Editing a minibinder against an acyl-CoA N-acyltransferase

The target was an acyl-CoA N-acyltransferase from Massarineae.

Target sequence, possibly one domain of the protein: MMAILVQEASDADILRACEMETAAYGPGNMSVFFPGPFPPTRWTGRATHIIEMRKNDPTARLLKAVDEETGEQIAFAKWHIYETPEAVASAPTRPVPAGPGVNEEACKAFFGGLIQRKKAIMGTKPHLYLHMLHTDPKYQRRGAASALLSWGTKRGDELGLPAYLESSSQAHVLYGRHGFQDVEVLEVNLQQFGGGEKTHSAPLMVRKPQGDRADRDCENSSGI

Starting sequence of the 63-residue minibinder: DRFRRRLAELLSSLSPEEFRSFRRIARRMVENYGPEALPAVVAFFLLAKGLADEDDEEFLRRQ

Co-folded model of the target and the binder:
């Protein structure tokens, strides 16, 4: 049985994270957003961008899950920990994908929508944000994604803070097992962007903190 | 050529663990995207090691 270690990812590990992200998107609905063509090395640009963003954003925590026996990096997560309203308010707005090979109108509708809805749902409330979670397809069902999730939910419980994420359909059940609940579903009709009659959906999910601090914060509701 | 010099500098800087990571990622990228992917992987690893020069960084920005 494989033992999974959760560790901080180095800058070099970020390239592997971006490759996993690209594999996760595959040819499905994401091809409407990113029809291409792309240079064969475009994922190095994304990895470079993430390195630069991490240098400028002290709330960002990039983690890897490692198979202890082989040393292989089999999953990655990017968490943000916003401990104050000021940290939320000063967080950089994430760029909406643009440029050659990108369907900018589709990306504005979906990724711009995600940005807008998160701001409406969370406001400036302190929270944890799971922005990235990917597992190598060859190593699925090994507990790696759960370990990376638990790292963040443990931090949320310790800080008394909720956690927020935008779910794929593939990860939705996993997030539910970790205490995340839908608060909204963002839907974009892909028809107007050349995606036929398909709708692209992302459940927007929140997890309330649990444990002694959460119980104390919710004392007025203890009658239920 | 410049690529061979940058690759040599990268390889001389890598610990055994870092070399295994580089080799695995480079192999996968070449398998998936062809040999033209390798210069970008080398430039990225130089950046991650703090060894990228201005030309490496410019190259990565144009990807």
């Amino acid at each position: 049985m494989m033992a999974i270690l959760v560790q901080e990812a180095s800058d070099a590990d970020i390239l592997r994270a971006c490759e996993m992200e690209t594999a996760a998107y595959g040819p499905g609905n994401m091809s409407v957003f990113f029809p291409g063509p792309f240079p064969p090395t475009r994922w190095t640009g994304r990895a470079t961008h993430i390195i630069e963003m991490r240098k400028n954003d002290p709330t960002a925590r990039l983690l890897k899950a490692v198979d202890e026996e082989t040393g292989e990096q089999i999953a990655f997560a990017k968490w943000h920990i916003y401990e104050t309203p000021e940290a939320v308010a000063s967080a950089p707005t994430r760029p909406v994908p643009a440029g050659p090979g990108v369907n900018e109108e589709a990306c504005k509708a979906f990724f711009g929508g995600l940005i807008q809805r998160k701001k409406a749902i969370m406001g400036t409330k302190p929270h944890l944000y799971l922005h990235m979670l990917h597992t190598d397809p060859k190593y699925q069902r090994r507990g790696a994604a759960s370990a990376l999730l638990s790292w963040g939910t443990k931090r949320g419980d310790e800080l008394g803070l909720p956690a927020y994420l935008e779910s794929s359909s593939q990860a939705h059940v996993l997030y539910g097992r970790h205490g995340f609940q839908d608060v909204e579903v963002l839907e974009v009709n892909l028809q107007q962007f050349g995606g036929g009659e398909k709708t692209h959906s992302a459940p927007l999910m929140v997890r309330k903190p649990q444990g002694d601090r959460a119980d104390r914060d919710c004392e007025n509701s203890s009658g239920i | 050529d410049r690529f061979r010099r940058r690759l040599a500098e990268l390889l001389s800087s890598l610990s055994p663990e870092e070399f295994r990571s580089f080799r695995r990622i480079a192999r996968r990228m070449v398998e998936n995207y062809g040999p033209e992917a390798l210069p970008a992987v080398v430039a990225f690893f130089l950046l991650a090691k703090g060894l990228a020069d201005e030309d490496d960084e410019e190259f990565l920005r144009r990807q």

Nothing here was measured; all structures and effects on binding were computed predictions.

The first variant changed the binder's serine 21 to arginine and isoleucine 25 to glutamate in helix 2, and leucine 47 to phenylalanine in helix 3. The starting design could not be placed reliably on the target, so the old contacts were unknown. The variant was predicted to be strongly affinity-enhancing and became the current lead. Arg21 hydrogen-bonded to the target's Ser10, lay against Ala12 and formed a salt bridge with Asp13, though near the like-charged Lys64. Phe47 rested on target Thr48, Ile51 and Glu52, while binder Glu25 found no lasting partner. With the edits made together, none could take the credit.

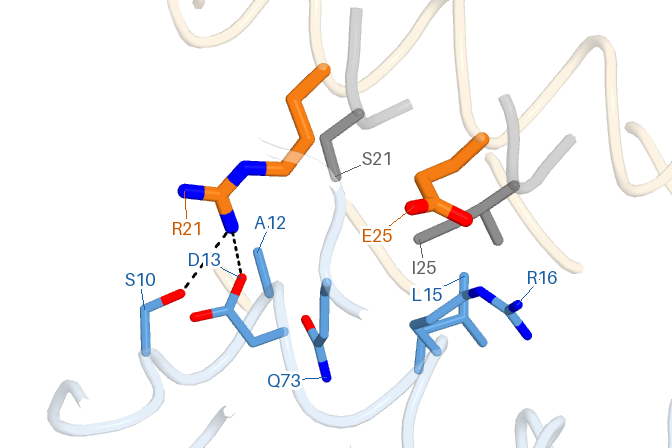
Serine 21 to arginine and isoleucine 25 to glutamate, with old side chains gray, new ones orange, and target residues including Ser10, Ala12 and Asp13 blue. Here and below, any dashes link polar atoms that lie close in one sampled model; the text follows the consensus of the predictions, so the two can differ.

The next variant changed arginine 24 to histidine, glutamate 25 to glutamine and leucine 60 to glutamate. Only Leu60, in helix 4, had steadily touched the target, at Thr44 and Thr48. Binding was expected to decrease sharply relative to the current lead, which was kept. His24 hydrogen-bonded to target Glu72, Gln25 to the backbone of target Ala12, and Glu60 to target Thr44 and Gly45, but binder Arg21 lost its salt bridge. Partly burying a charge where leucine had sat may have cost more than the new bonds returned.

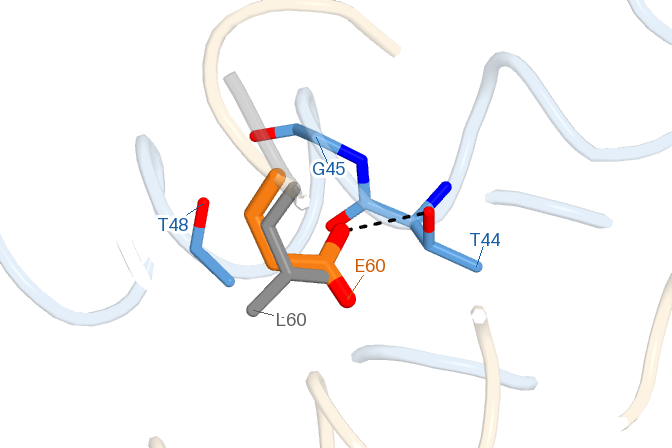
Leucine 60 to glutamate, beside target Thr44, Gly45 and Thr48.

Alanine 40 to valine altered a helix 3 residue that lay against target Thr44. The prediction classed it as affinity-reducing, and it was dropped. Val40 still touched that threonine, and binder Phe45 picked up target Ala12, but binder Leu60 lost its contact with Thr44. The branched side chain may have propped the surfaces apart.

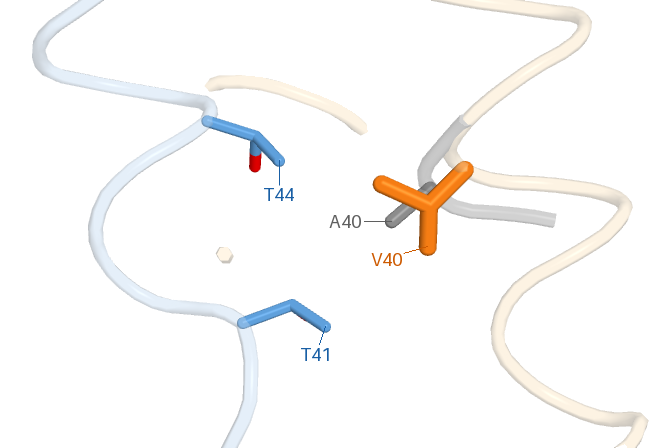
Alanine 40 to valine, beside target Thr41 and Thr44.

Phenylalanine 47 to methionine replaced the ring resting on target Thr48, Ile51 and Glu52. The computed binding call was a large loss, so phenylalanine stayed. The variant had no dependable placement from which to read contacts. Methionine is hydrophobic too, which suggested that this patch favored the broad, rigid face of a ring over a flexible chain.

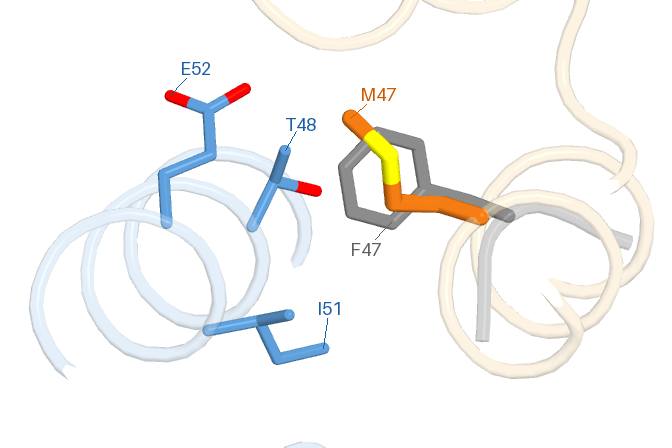
Phenylalanine 47 to methionine, with target Thr48, Ile51 and Glu52.

Arginine 28 to alanine shortened a helix 2 side chain that formed a salt bridge with target Glu19 while sitting near the like-charged Arg16. The variant was predicted to perform far worse than the current lead and was set aside. Ala28 made no steady contact, and binder Tyr33 lost its hydrogen bond and packing with target Glu19, although some packing appeared elsewhere. The long, positive side chain probably helped hold this edge of the interface together.

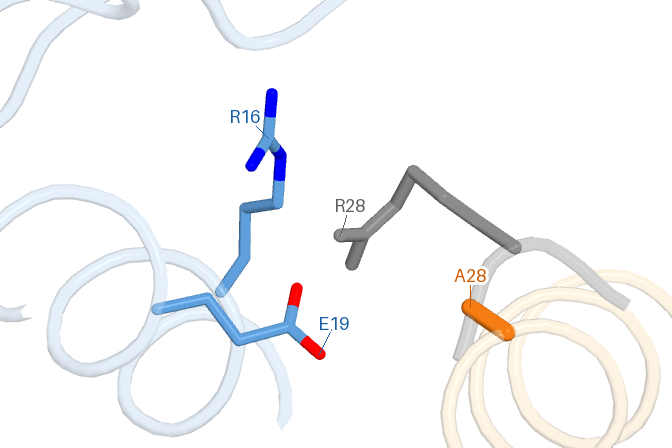
Arginine 28 to alanine, near target Arg16 and Glu19.

Methionine 29 to alanine trimmed the neighboring residue, which touched target Thr41 and Trp43. This variant was predicted to be affinity-enhancing and became the current lead. Ala29 kept the tryptophan contact, and binder Ala40 now reached target Thr41. Target Glu19 gave up its salt bridge to binder Arg28 and hydrogen bond to Tyr33 and bonded to binder Asn32, while Arg28 paired with target Glu72. Removing bulk plausibly let the helices settle more comfortably against the target.

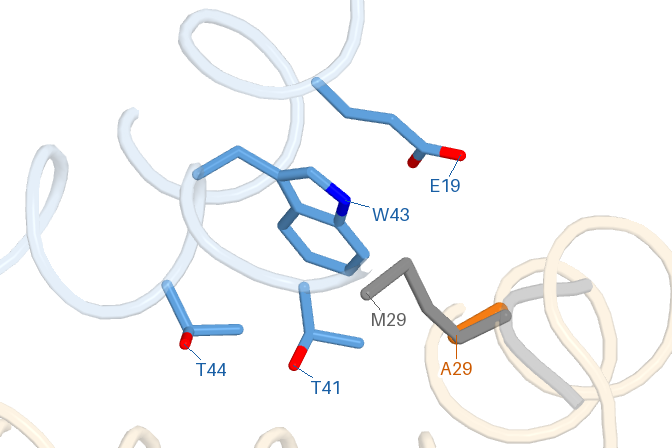
Methionine 29 to alanine, with target Glu19, Thr41, Trp43 and Thr44.

Alanine 40 to isoleucine was tried on this new lead, in which the alanine touched target Thr41 and Thr44. Binding was expected to fall steeply, and the edit was discarded. Ile40 retained both contacts and binder Tyr33 gained hydrogen bonds, but binder Ala29, Leu60 and Gln63 lost contacts with target Trp43, Thr44 and Thr41, respectively. As with valine, a larger residue here seemed to keep its own contacts at the expense of others.

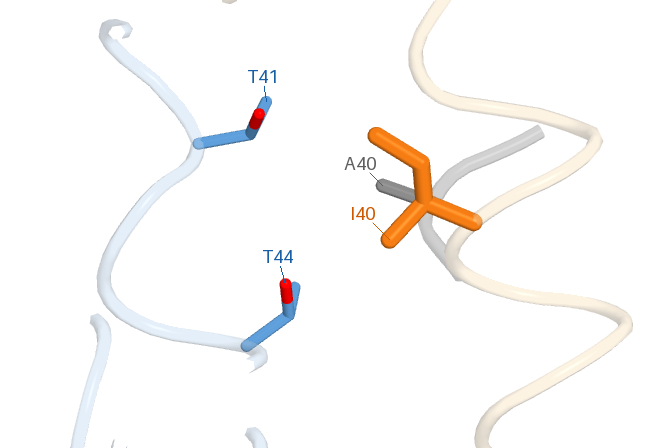
Alanine 40 to isoleucine, beside target Thr41 and Thr44.

Alanine 48 to arginine changed a helix 3 residue that only grazed target Asp11. The variant was classed as strongly affinity-reducing in the prediction and was not kept. Arg48 lay against the aspartate without forming a salt bridge, and binder Phe45 lost target Ala12. Opposite charges need suitable geometry to pair, and there was probably too little room for arginine.

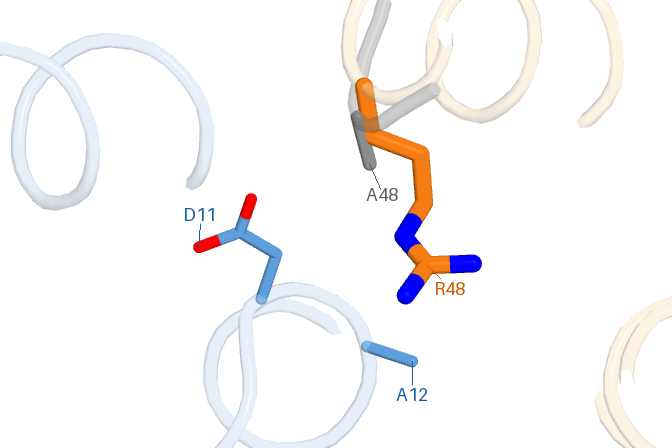
Alanine 48 to arginine, near target Asp11 and Ala12.

The next variant combined glutamate 25 to aspartate, asparagine 32 to glutamine and glutamine 63 to aspartate. Glu25 had leaned on target Arg16 near Glu19, Asn32 had hydrogen-bonded to target Glu19, and the terminal Gln63 had bonded to target Thr41 and touched Arg42. The modelled call was a large loss of binding, leaving the current lead in place. Asp63 kept its hydrogen bond, but Asp25 only brushed the target, and both Gln32 and binder Tyr33 lost Glu19. Loosening around that glutamate may have contributed, though no edit was isolated.

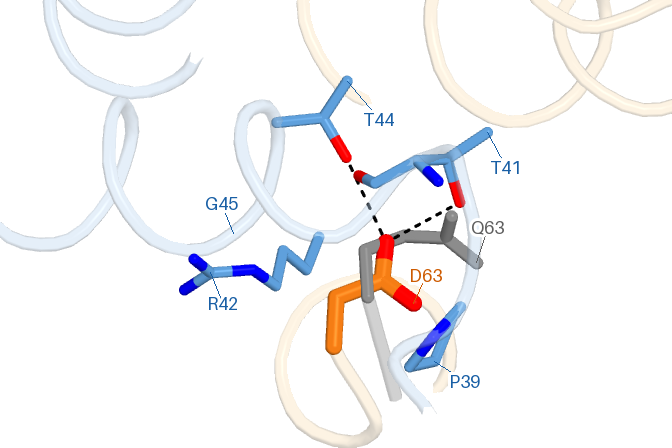
Glutamine 63 to aspartate, with target residues including Thr41 and Arg42.

Alanine 40 to glutamine, phenylalanine 44 to histidine and leucine 60 to isoleucine came together. Ala40 had touched target Thr41 and Thr44, Leu60 had touched target Thr44 and Thr48, and Phe44 in helix 3 had nestled among target Ala12, Leu15, Ala47, Thr48 and Ile51. The variant was predicted to perform far worse than the current lead and was dropped. No trustworthy bound arrangement emerged. A polar ring in that largely nonpolar site was one plausible cause, and extra bulk at position 40 another.

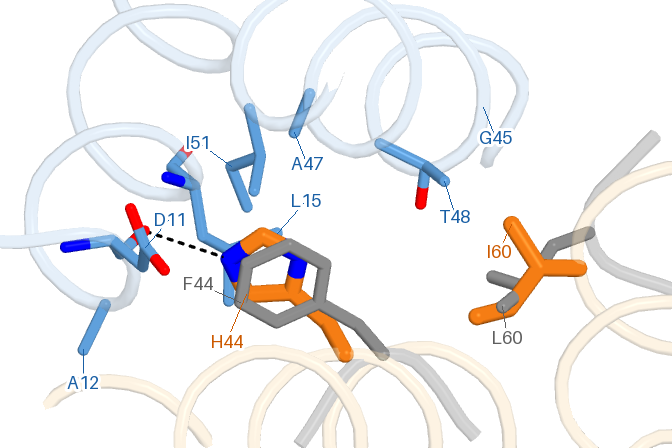
Phenylalanine 44 to histidine and leucine 60 to isoleucine, with target residues including Leu15, Thr48 and Ile51.

Another variant changed phenylalanine 45 to asparagine, phenylalanine 47 to leucine and leucine 60 to valine. Phe45 had touched target Ala12, while the other two together covered target Thr44, Thr48, Ile51 and Glu52. It was predicted to be strongly affinity-lowering and was not carried forward. Again the binder could not be positioned with confidence. Each edit removed nonpolar surface, so a cumulative loss of packing seemed likely.

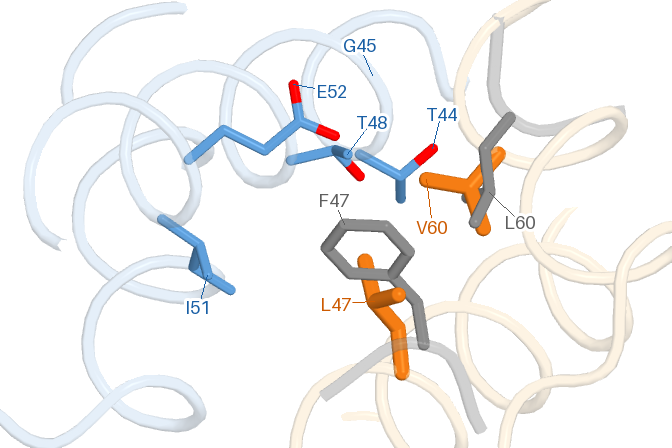
Leucine 60 to valine and phenylalanine 47 to leucine, with target residues including Thr44, Thr48 and Ile51.

Phenylalanine 3 to arginine, arginine 28 to asparagine and glutamine 63 to arginine followed. Phe3, in helix 1, had no steady target partner; Arg28 touched target Arg16 and paired with Glu72; Gln63 met target Thr41 and Arg42. Binding was expected to decrease greatly, so the current lead stood. Arg63 preserved the glutamine's contacts, while Arg3 and Asn28 made no lasting ones. Shortening position 28 was a reasonable suspect, given the alanine result there, but the other edits could have contributed.

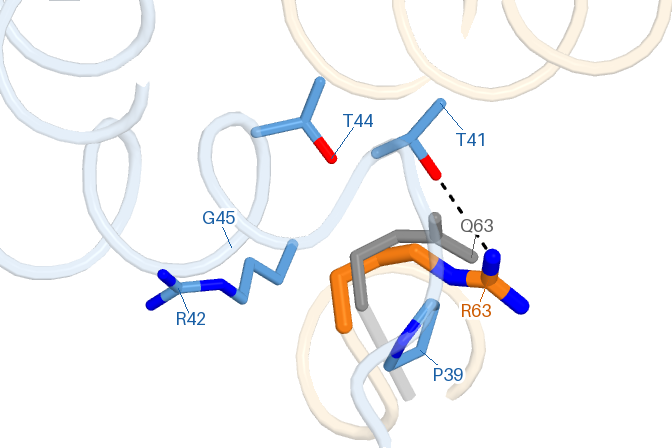
Glutamine 63 to arginine, with target residues including Thr41 and Arg42.

Glutamate 25 to aspartate was then tested alone, shortening the residue that lay against target Arg16 near Glu19. Its predicted class was affinity-neutral, and the current lead kept glutamate. Asp25 only skimmed target Leu15, and binder Phe45 lost target Ala12, with no evident cost. The earlier loss involving this edit therefore probably arose from positions 32 or 63, or from the combination.

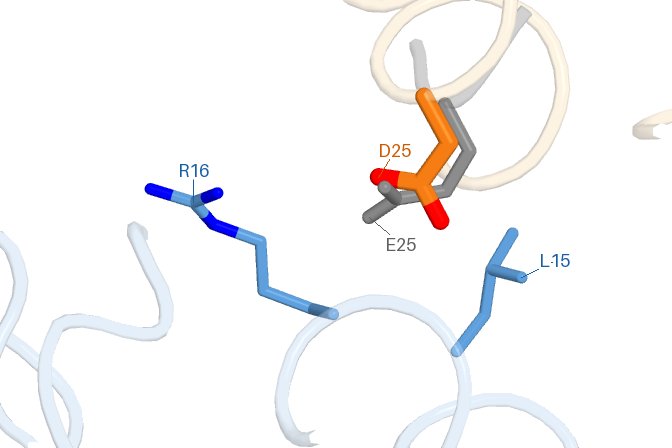
Glutamate 25 to aspartate, near target Leu15 and Arg16.

Phenylalanine 45 to alanine removed the helix 3 ring that touched target Ala12. The computed binding call was a loss, and the ring was retained. Ala45 had no steady contact, binder Arg28 lost its salt bridge to target Glu72, and binder Asn32 its hydrogen bond to target Glu19. Since the Ala12 contact had vanished harmlessly in the previous variant, the ring may have mattered more as a support for helix 2.

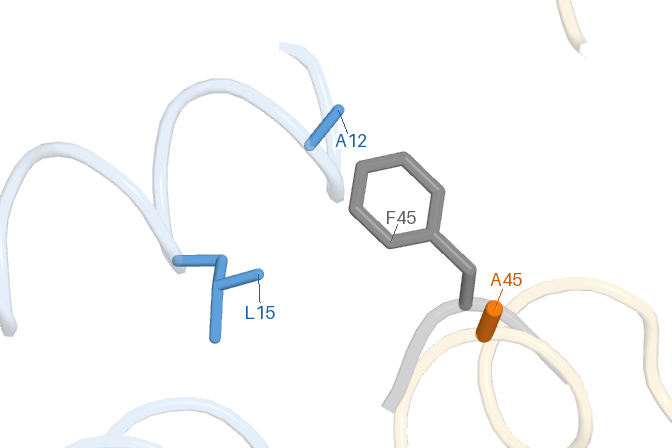
Phenylalanine 45 to alanine, near target Ala12 and Leu15.

Leucine 11 to glutamate changed a helix 1 residue with no lasting contact to the target. The variant was predicted to perform better than the current lead and replaced it. Glu11 did not engage the target either, so the contacts did not explain the gain. An effect on the binder's own fold or overall charge was possible.

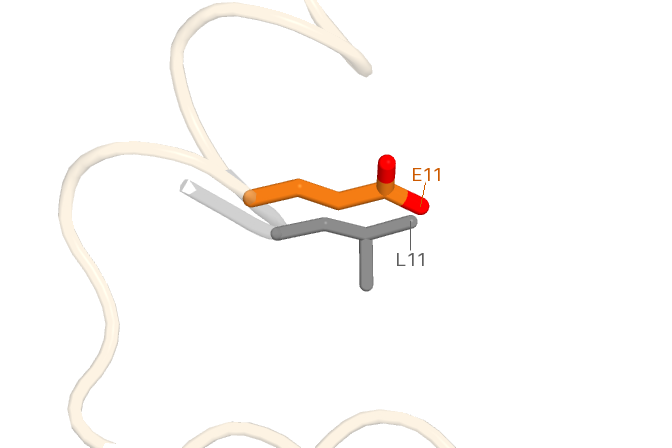
Leucine 11 to glutamate, with no target residue close enough to be drawn.

The next variant changed arginine 28 to tyrosine, valine 41 to alanine and leucine 60 to tyrosine. Arg28 had lain against target Arg16, Val41 had grazed target Trp43 and Thr44, and Leu60 had rested on target Thr44 and Thr48. It was predicted to be strongly affinity-lowering and was discarded. Tyr28 reached target Glu19 and Trp43, Tyr60 made backbone hydrogen bonds with target Thr44 and Gly45, and Ala41 made no steady contact. Binder Asn32 and Tyr33 both lost Glu19, suggesting that the new rings disturbed an existing fit.

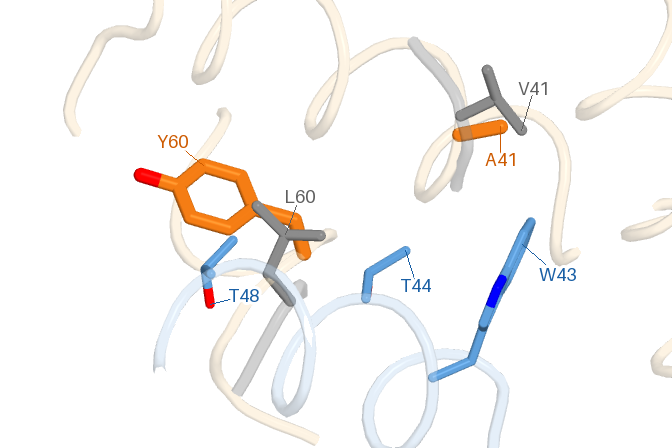
Leucine 60 to tyrosine and valine 41 to alanine, with target Trp43, Thr44 and Thr48.

Arginine 21 to serine restored the starting residue where arginine hydrogen-bonded to the backbone of target Ala12 and formed a salt bridge with Asp13. Binding was expected to stay level with the current lead, which kept arginine. Ser21 merely brushed target Ala12. The salt bridge apparently added little, as is common when charges can interact with water instead. This pointed to the edits at 47 or 25 as the source of the first gain, although the design had since changed.

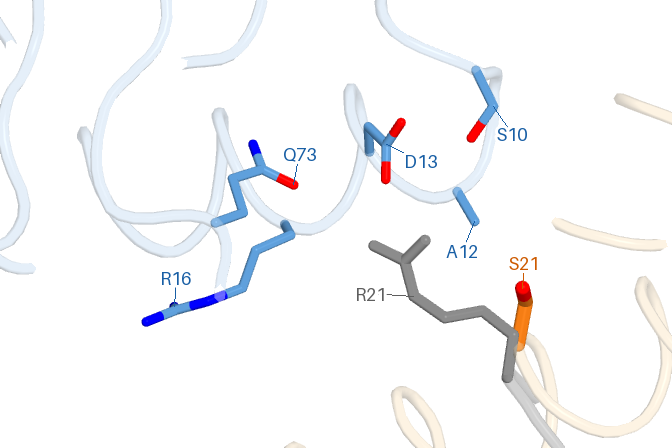
Arginine 21 to serine, with target residues including Ser10, Ala12 and Asp13.

Tyrosine 33 to methionine, valine 41 to glutamate and glutamine 63 to asparagine were made together. Tyr33 had spanned target Glu19, Pro40, Thr41 and Trp43, Val41 had lightly touched target Trp43 and Thr44, and Gln63 had held target Thr41 and Arg42. The prediction classed the variant as strongly affinity-reducing, and it was dropped. It gave no reliable complex. Losing the aromatic ring or placing a charge at position 41 could each have been responsible.

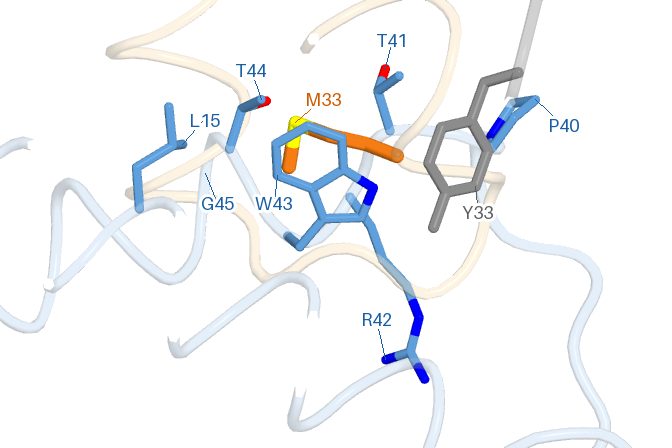
Tyrosine 33 to methionine, with the variant laid onto the earlier design's pose, near target residues including Pro40, Thr41 and Trp43.

The best design overall carried serine 21 to arginine, isoleucine 25 to glutamate, leucine 47 to phenylalanine, methionine 29 to alanine and leucine 11 to glutamate. It was predicted to bind far better than the start, with a confidently modelled interface.

Final sequence: DRFRRRLAELESSLSPEEFRRFRREARRAVENYGPEALPAVVAFFLFAKGLADEDDEEFLRRQ

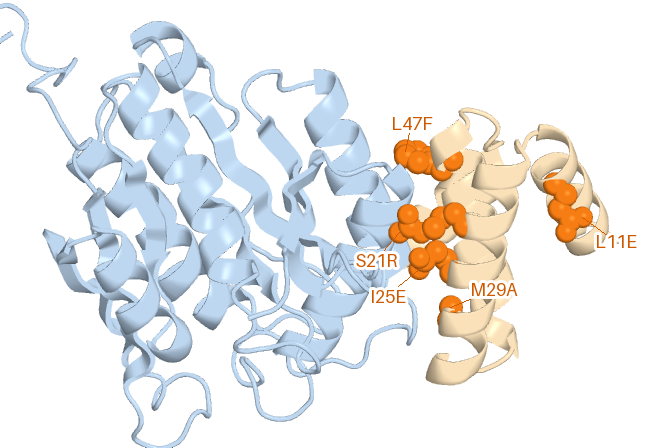
The whole final complex, with the target pale blue, the binder pale orange, and side chains that differ from the start as orange spheres.

For this target, the predictions favored a nonpolar binder face centered on helix 3: Phe44 among target Leu15, Ala47, Thr48 and Ile51, Phe47 over target Thr48, Ile51 and Glu52, and Phe45 beside target Ala12, with Leu60 of helix 4 on target Thr44 and Thr48. Single edits supported the rings at 45 and 47. Support for binder Phe44, Leu60 and Tyr33, and for the hydrogen-bonding Asn32 and Gln63, came only from contacts and combined edits.

The predictions also favored small alanines at binder positions 29, 40 and 48, arginine at 28 and, away from the interface, glutamate at 11. Position 21 tolerated serine and position 25 aspartate. The changes to avoid were enlarging those alanines, removing the aromatic rings, shortening Arg28, and adding polar contacts at the expense of packing that already fit.